A minibinder against the CobW C-terminal domain-containing protein of Klebsiella pneumoniae

The binder covered a surface of the Klebsiella pneumoniae CobW C-terminal domain-containing protein made of a helix, neighbouring strands and their loops. Nonpolar and aromatic side chains lay there alongside charged ones. Every structure and every effect on binding described here was computed, not measured.

Target sequence: MFNTSGFMLEEKVVSATPRFHFVAEKQNDVSSIVVELDYPVDISEVSRVMENLLLSFAEQLMRYKGMLWIDGEPNRLLFQGVQRLYSADWDRPWGDETPHSTLVFIGIQLPEEEIRAAFAGLRR

Starting binder, 66 residues: SSRLEFLAFRFIMALISKNYEKAFEILKGLSKEDIEELKKLAAKNIIDPKILEKAKEIFKEFYKRQ

Modelled complex:
């Protein structure tokens, strides 16, 4: 189950980074952006948006997760990436829940306005 | 269909992430008909020409290994 509360910054810091680098860089630079969409989206259009974001901000983007309401699909799409590791799977159906999309981007000095603008065009 | 659109999404994300081993793994699970459809979806949905060229290299290498 994808859960936005699981994106706490402390979890990233626990990974096996050298202690010197951890102390020198991390106090004020890491940020997270949560994007919420209340309409269904097309998976191919999401793919294009993600391509542009990852190509543009690959060095700043450390982790990303998405729970998506895909047009025409009864099931939630979950995907996530950490650097070059990623996974994506269909999750349980929405059932009685109100469908929606939540995406979380975690990184260094992320361009919030540009990321939000990238998803604004997906409204059907 | 939506299954192939989902697999195309995974394939494209693997290329963007330079996880080419994952891209090959996705192709191994597909019939020849599904691979041809995935090629069309990739050509339609990939924006960056460099990523599209990498996709073509992956397809060529996969067919060579058959």
């Amino acid at each position: 189950m994808f859960n936005t509360s699981g994106f706490m910054l402390e979890e990233k810091v626990v990974s096996a980074t050298p202690r010197f680098h951890f102390v020198a860089e991390k106090q004020n630079d890491v940020s997270s952006i949560v994007v919420e969409l209340d309409y269904p989206v097309d998976i191919s259009e999401v793919s294009r948006v993600m391509e542009n974001l990852l190509l543009s901000f690959a060095e700043q983007l450390m982790r990303y997760k998405g729970m998506l309401w895909i047009d025409g699909e009864p099931n939630r799409l979950l995907f996530q990436g950490v650097q070059r590791l990623y996974s994506a799977d269909w999750d349980r159906p929405w059932g009685d829940e109100t469908p929606h999309s939540t995406l979380v981007f975690i990184g260094i000095q992320l361009p919030e306005e540009e990321i939000r603008a990238a998803f604004a065009g997906l409204r059907r | 269909s939506s299954r192939l659109e989902f697999l195309a999404f995974r394939f494209i994300m693997a290329l963007i992430s330079k996880n080419y081993e994952k891209a090959f793994e996705i192709l191994k699970g597909l019939s020849k008909e599904d691979i041809e459809e995935l090629k069309k979806l990739a050509a339609k949905n990939i924006i960056d020409p460099k990523i599209l060229e990498k996709a073509k290299e992956i397809f060529k290498e996969f067919y060579k290994r058959q």

The binder's first helix set F6, F9 and M13 against the target's nonpolar side chains, while binder N45, I47, D48 and I51 followed the target helix. Each mutant was made from the running best, initially the starting design, and its mutations were carried forward only where stated.

With K18Y and N19L, predicted binding deteriorated relative to the running best. Both binder loop residues had grazed target R84, and N19 also brushed target Y86. The more hydrophobic pair could not be placed reliably on the target, which such light contacts did little to explain.

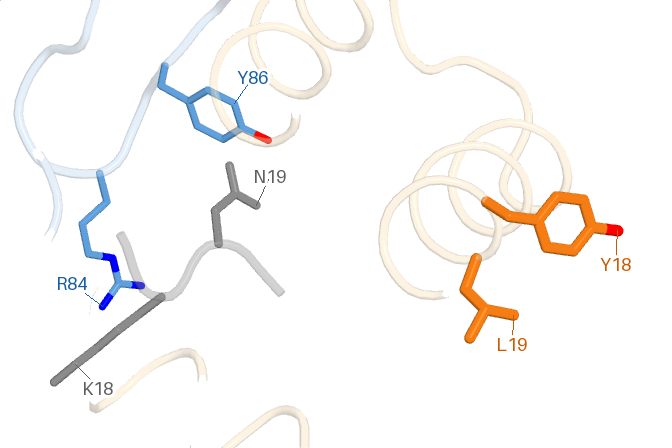
K18Y and N19L overlaid on the earlier pose, with old side chains gray, new ones orange, and target R84 and Y86 blue. Throughout, dashed lines are the polar contacts of just the one model drawn; the text goes by what most predictions agree on, which may be fewer bonds.

M13N and N45Y were predicted to make the binder less potent. M13 had rested on target M50, Y64 and Y86, while N45 in helix 3 hydrogen-bonded to target S44 and R48. No dependable pose emerged. Either a polar amide in the nonpolar patch or a bulky ring at the hydrogen-bonding site could have been responsible.

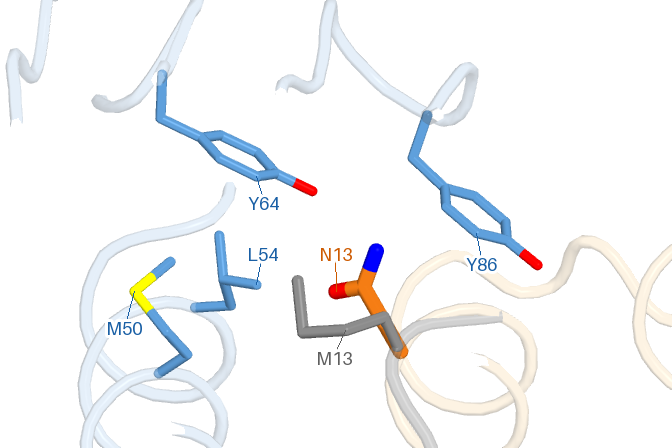
M13N overlaid on the earlier pose, with target M50, L54, Y64 and Y86.

Owing to S17A and E33K, the modelled complex weakened, and its arrangement became uncertain. S17 in helix 1 had touched target R84, whereas E33 in helix 3 had no lasting target contact. The loss of a hydroxyl could not be separated from the charge reversal.

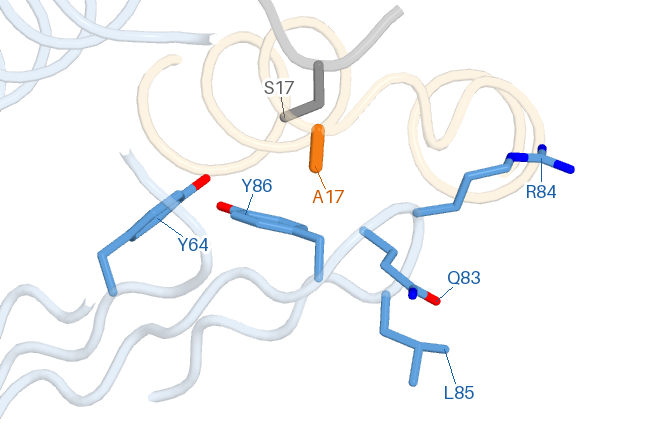
S17A with target Y64, R84 and Y86.

With I16A, predicted binding improved, and this mutant became the running best. Alanine kept the isoleucine's contacts with target E51 and L54, and binder M13 now reached target F79. The smaller side chain may have let helix 1 settle closer to the target.

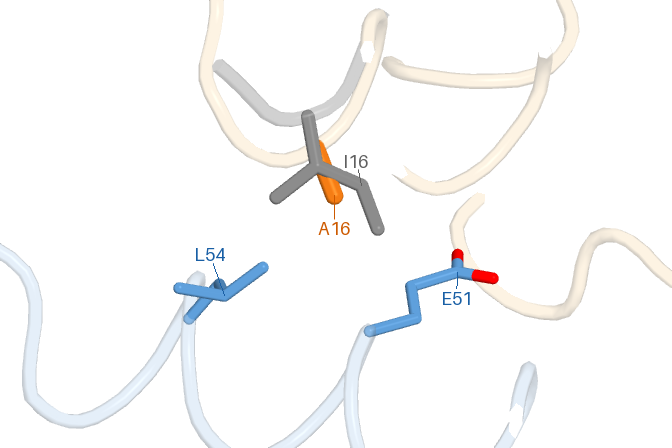
I16A with target E51 and L54.

S17T was expected to render the binder less potent. In the running best, S17 hydrogen-bonded to target Y64. Threonine instead leaned on target L54 and R84, and binder M13 lost target F79, although binder F9 gained target A88. The added methyl group may have displaced the hydroxyl and nudged the helix.

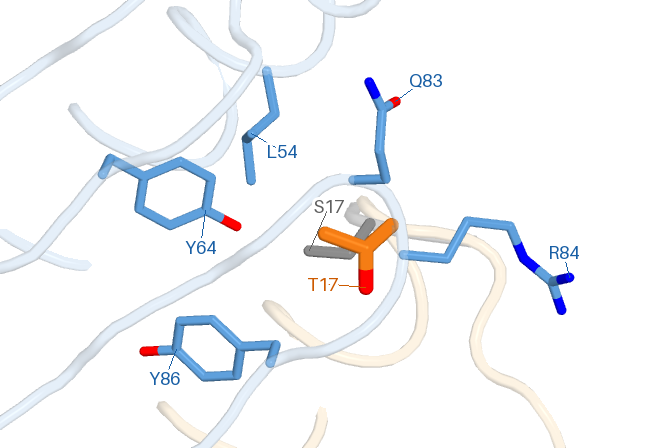
S17T with target L54, Y64 and R84.

M13F and I51L together weakened the modelled complex greatly, leaving no reliable pose. M13 had fitted among target M50, L54, Y64, F79 and Y86, and I51 in helix 4 had met target E51 and L55. A rigid ring may have been too large for a space that suited flexible methionine, though it was not tested alone.

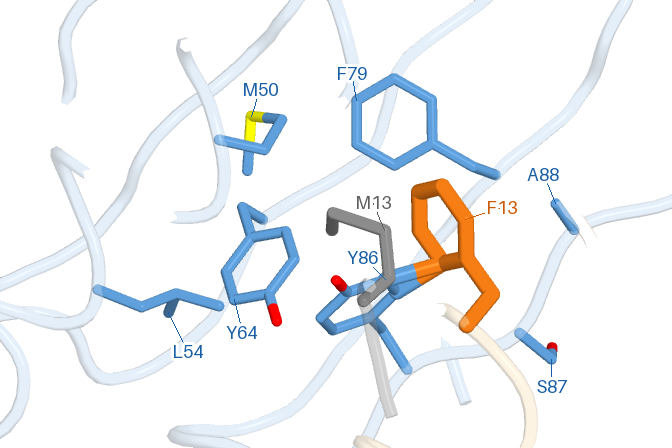
M13F with target M50, L54, Y64, F79 and Y86.

For N19Q, computed binding deteriorated. Glutamine preserved this loop position's hydrogen bond to the backbone of target R84 and added packing against target R84 and L85, while binder K22 gained a bond to the backbone of target Y86. However, binder M13 lost its packing against target Y64, as did binder I47 against target E51. Those losses apparently outweighed the gains.

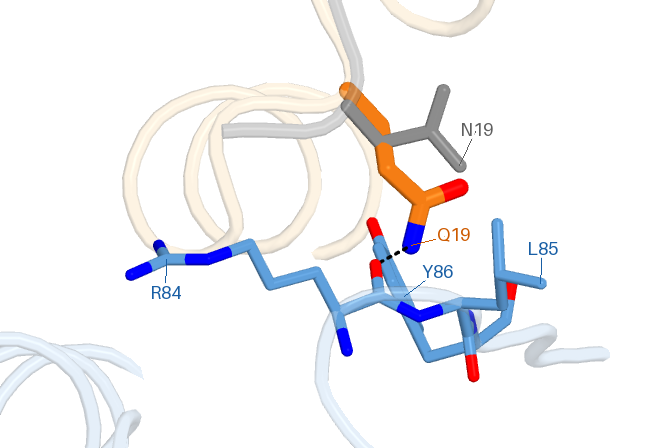
N19Q with target R84, L85 and Y86.

K22M and K44Y were predicted to leave the binder far less potent. These lysines, in helices 2 and 3, had only skimmed target Y86 and R48, respectively. The mutant gave up their positive charges and had no trustworthy placement, but the old contacts did not account for so large a loss.

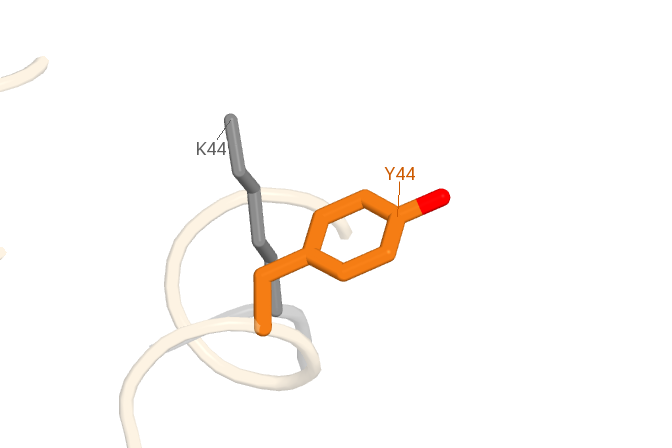
K44Y, with no target residue near enough to be drawn.

Owing to F6Y and M13V, the computed complex weakened sharply, with no settled pose. F6 had lain against target I43, L77, A88, D89 and W90. Tyrosine brought a hydroxyl to that largely nonpolar patch, while short, branched valine probably could not match methionine's reach toward target Y64 and F79.

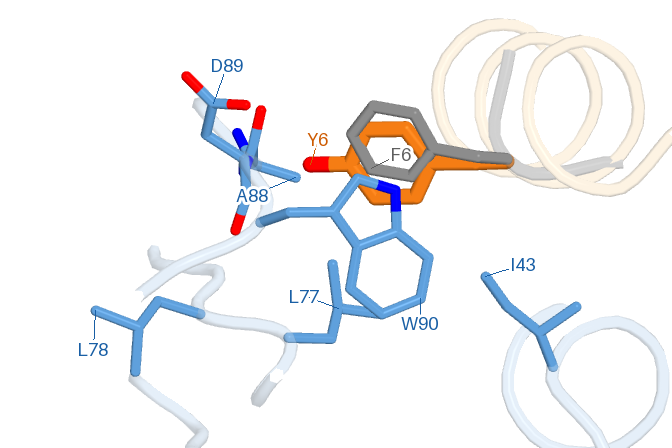
F6Y overlaid on the earlier pose, with target I43, L77, A88 and W90.

With R10K and K18E, predicted binding declined. Lysine retained the helix 1 contact with target A88 and added a backbone hydrogen bond to target Y86, which binder K22 also now touched. In the loop, E18 stayed against target R84 and formed a salt bridge with it. These seemingly favorable contacts did not explain the result.

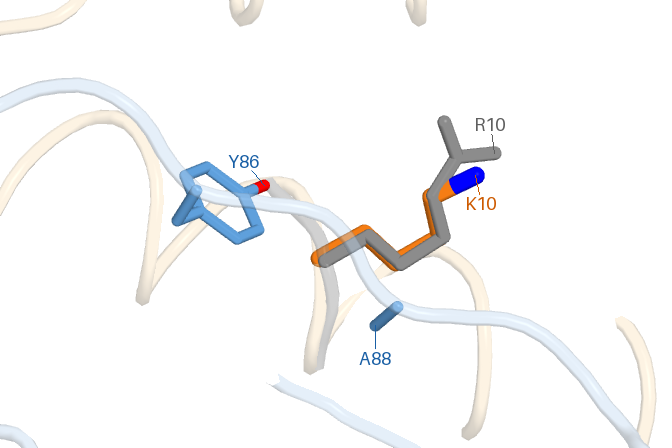
R10K with target Y86 and A88.

N19D and I47V made the binder much less potent in the prediction, and its position was unresolved. N19 had bonded to the backbone of target R84, while I47, in another loop, had lain against target R48 and E51. Aspartate lacks asparagine's side-chain hydrogen-bond donor, a possible cause, though valine also shortened the other side chain.

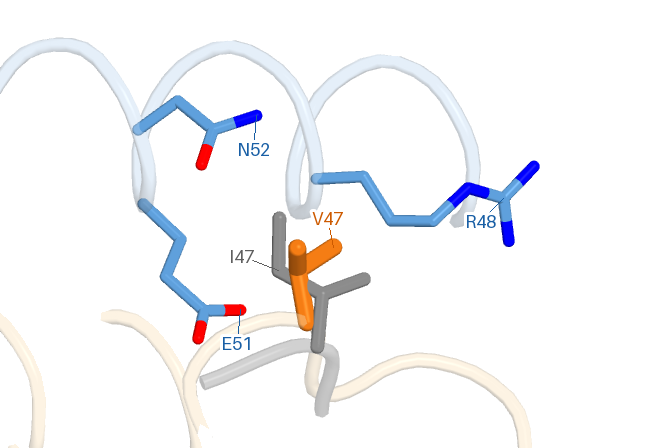
I47V with target R48, E51 and N52.

Through N45Q and D48I, the modelled complex became far weaker and lacked a convincing pose. N45 had hydrogen-bonded to target S44 and R48. Loop residue D48 had touched target L55 and made a backbone hydrogen bond to target E51. A longer amide may have misaligned the former bonds, or isoleucine may have distorted the loop.

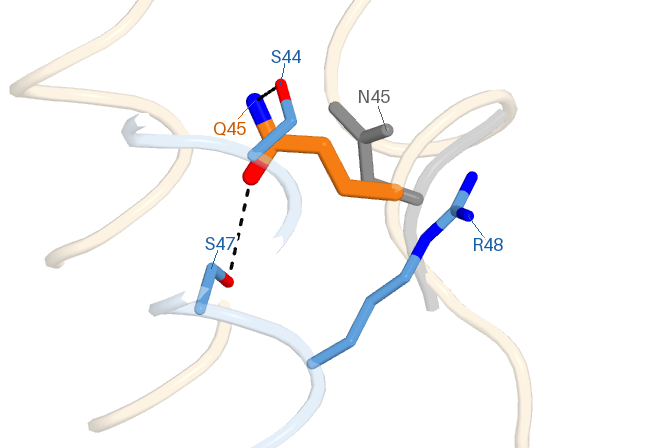
N45Q with target S44, S47 and R48.

For F9V and I12R, both in helix 1, predicted binding deteriorated severely, and no pose was dependable. F9 had spanned target I43, V46, S47, L77 and F79, a surface valine probably could not cover. I12 had touched target E51, but any attraction between that glutamate and the new arginine was evidently insufficient.

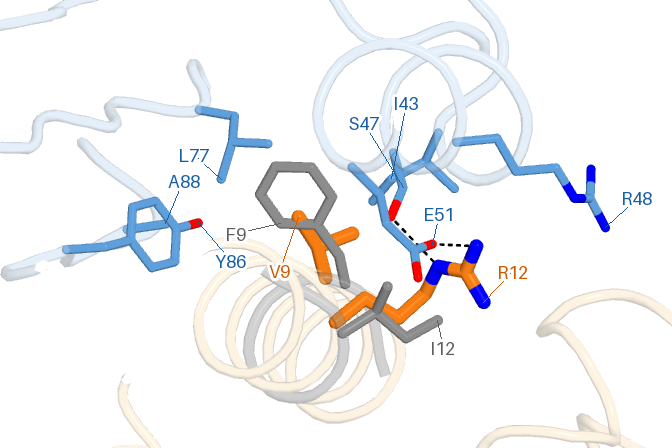
F9V and I12R with target I43, S47, E51 and L77.

S2Y and S17D were expected to render the binder far less potent. S2, near the binder's N terminus, had hydrogen-bonded to target E73, and S17 to target Y64. The mutant could not be positioned with confidence. Both bonds were at risk, and burying a charged aspartate may have added a cost.

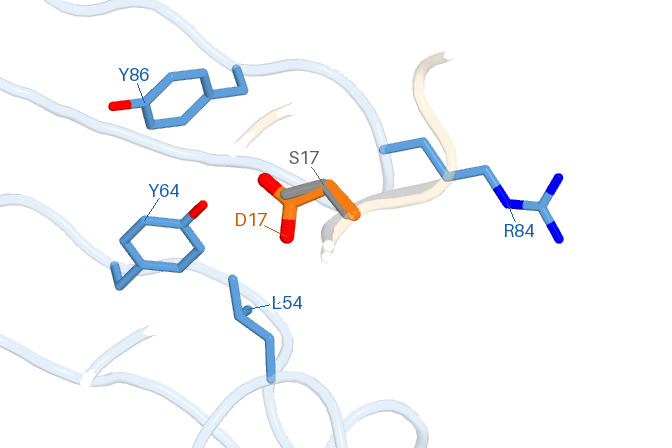
S17D overlaid on the earlier pose, with target L54, Y64, R84 and Y86.

Owing to R10K and L27M, the modelled complex strengthened greatly, and both joined I16A in the running best. Lysine touched target A88 as arginine had, and position 27 in helix 2 made no steady target contact before or after. The contacts therefore left the gain unexplained. Since R10K had fared worse alongside K18E, its partner seemed to matter, perhaps through methionine altering the binder's internal packing.

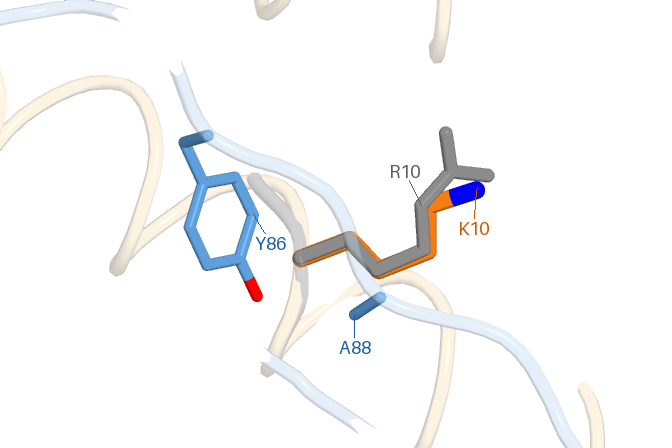
R10K with target Y86 and A88.

With I47Q and I51L, predicted binding improved, and both were carried forward. Glutamine kept the packing against target R48 and the backbone hydrogen bond to target E51, and added a hydrogen bond to the backbone of R48. Binder positions 12 and 47 stopped packing against E51, while leucine preserved position 51's contacts with target E51 and L55. Neither mutation could be credited alone, but the tolerance of I51L here pointed to M13F as the likelier problem in their earlier pairing.

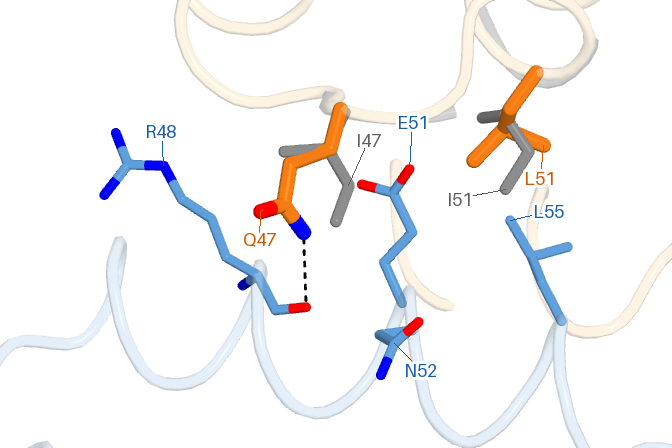
I47Q and I51L with target R48, E51, N52 and L55.

K10P and A16L were computed to make the binder far less potent, with no reliable placement. In the running best, K10 made a backbone hydrogen bond to target Y86, and A16 touched target L54. Proline probably disrupted helix 1, and leucine restored bulk where trimming had helped.

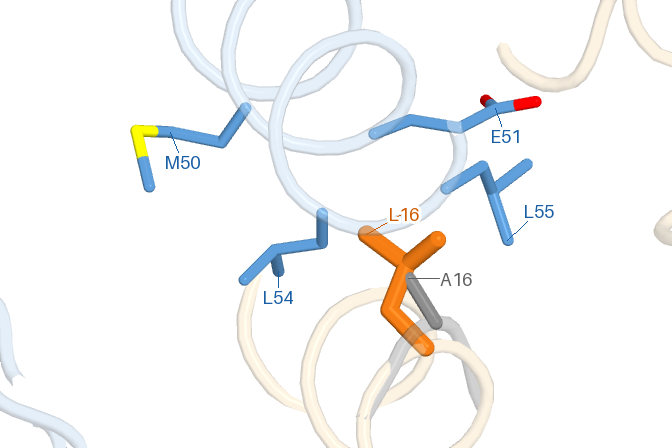
A16L overlaid on the earlier pose, with target M50, E51, L54 and L55.

After Q47V, the modelled complex stayed about as strong as before, and the running best kept glutamine. Valine lost the hydrogen bond to the backbone of target R48 but retained packing there and the backbone bond to target E51. Glutamine's extra bond thus seemed dispensable, and N19D became the likelier cause of the earlier loss alongside I47V.

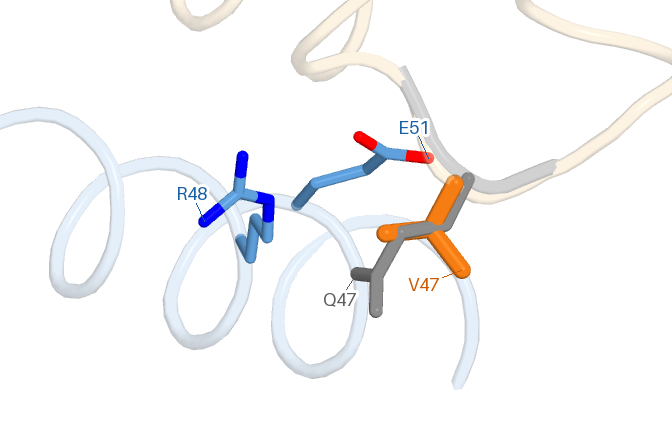
Q47V with target R48 and E51.

With F6L and K18G, predicted binding persisted roughly unchanged, and neither was adopted. Leucine held target A88, D89 and W90 but lost I43 and L77. Glycine replaced packing against target R84 with a backbone hydrogen bond. Binder F9 gained target A88 and binder K10 gained packing against target Y86, while binder E5 approached the like-charged target E73. Gains and losses may have cancelled.

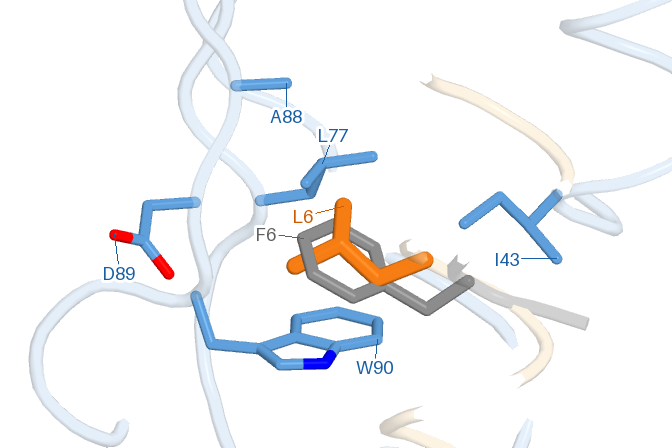
F6L with target I43, L77, A88, D89 and W90.

The best design overall carried R10K, I16A, L27M, I47Q and I51L. Its predicted binding was far better than that of the starting design, and its interface was modelled with confidence.

Final binder: SSRLEFLAFKFIMALASKNYEKAFEIMKGLSKEDIEELKKLAAKNIQDPKLLEKAKEIFKEFYKRQ

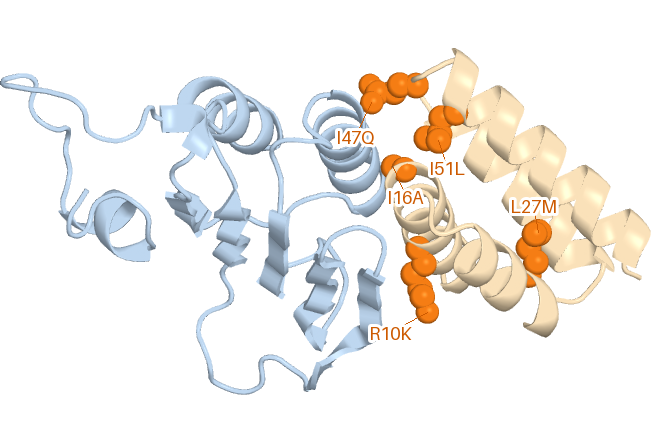
The whole final complex, with the target pale blue, the binder pale orange and the side chains that differ from the start as orange spheres.

The predictions favored a nonpolar face on binder helix 1, with F9 against target I43, V46 and F79, and flexible M13 among target M50, L54, Y64, F79 and Y86. Binder position 6 suited a hydrophobic side chain over target A88 and W90, either phenylalanine or, alongside K18G, leucine. Single mutations favored compact residues farther along the binder: alanine over isoleucine at 16, serine over threonine at 17, and asparagine over glutamine at 19.

Along target R48, E51 and L55, the favored binder kept N45 and D48 for hydrogen bonding, glutamine or valine at 47, and leucine at 51. Binder K10 and M27 were favored as a pair. The predictions argued against added bulk at binder positions 16 and 17 and, on the less certain evidence of paired mutations, against shrinking F9, replacing M13, placing aspartate at 17 or 19, or putting proline in helix 1.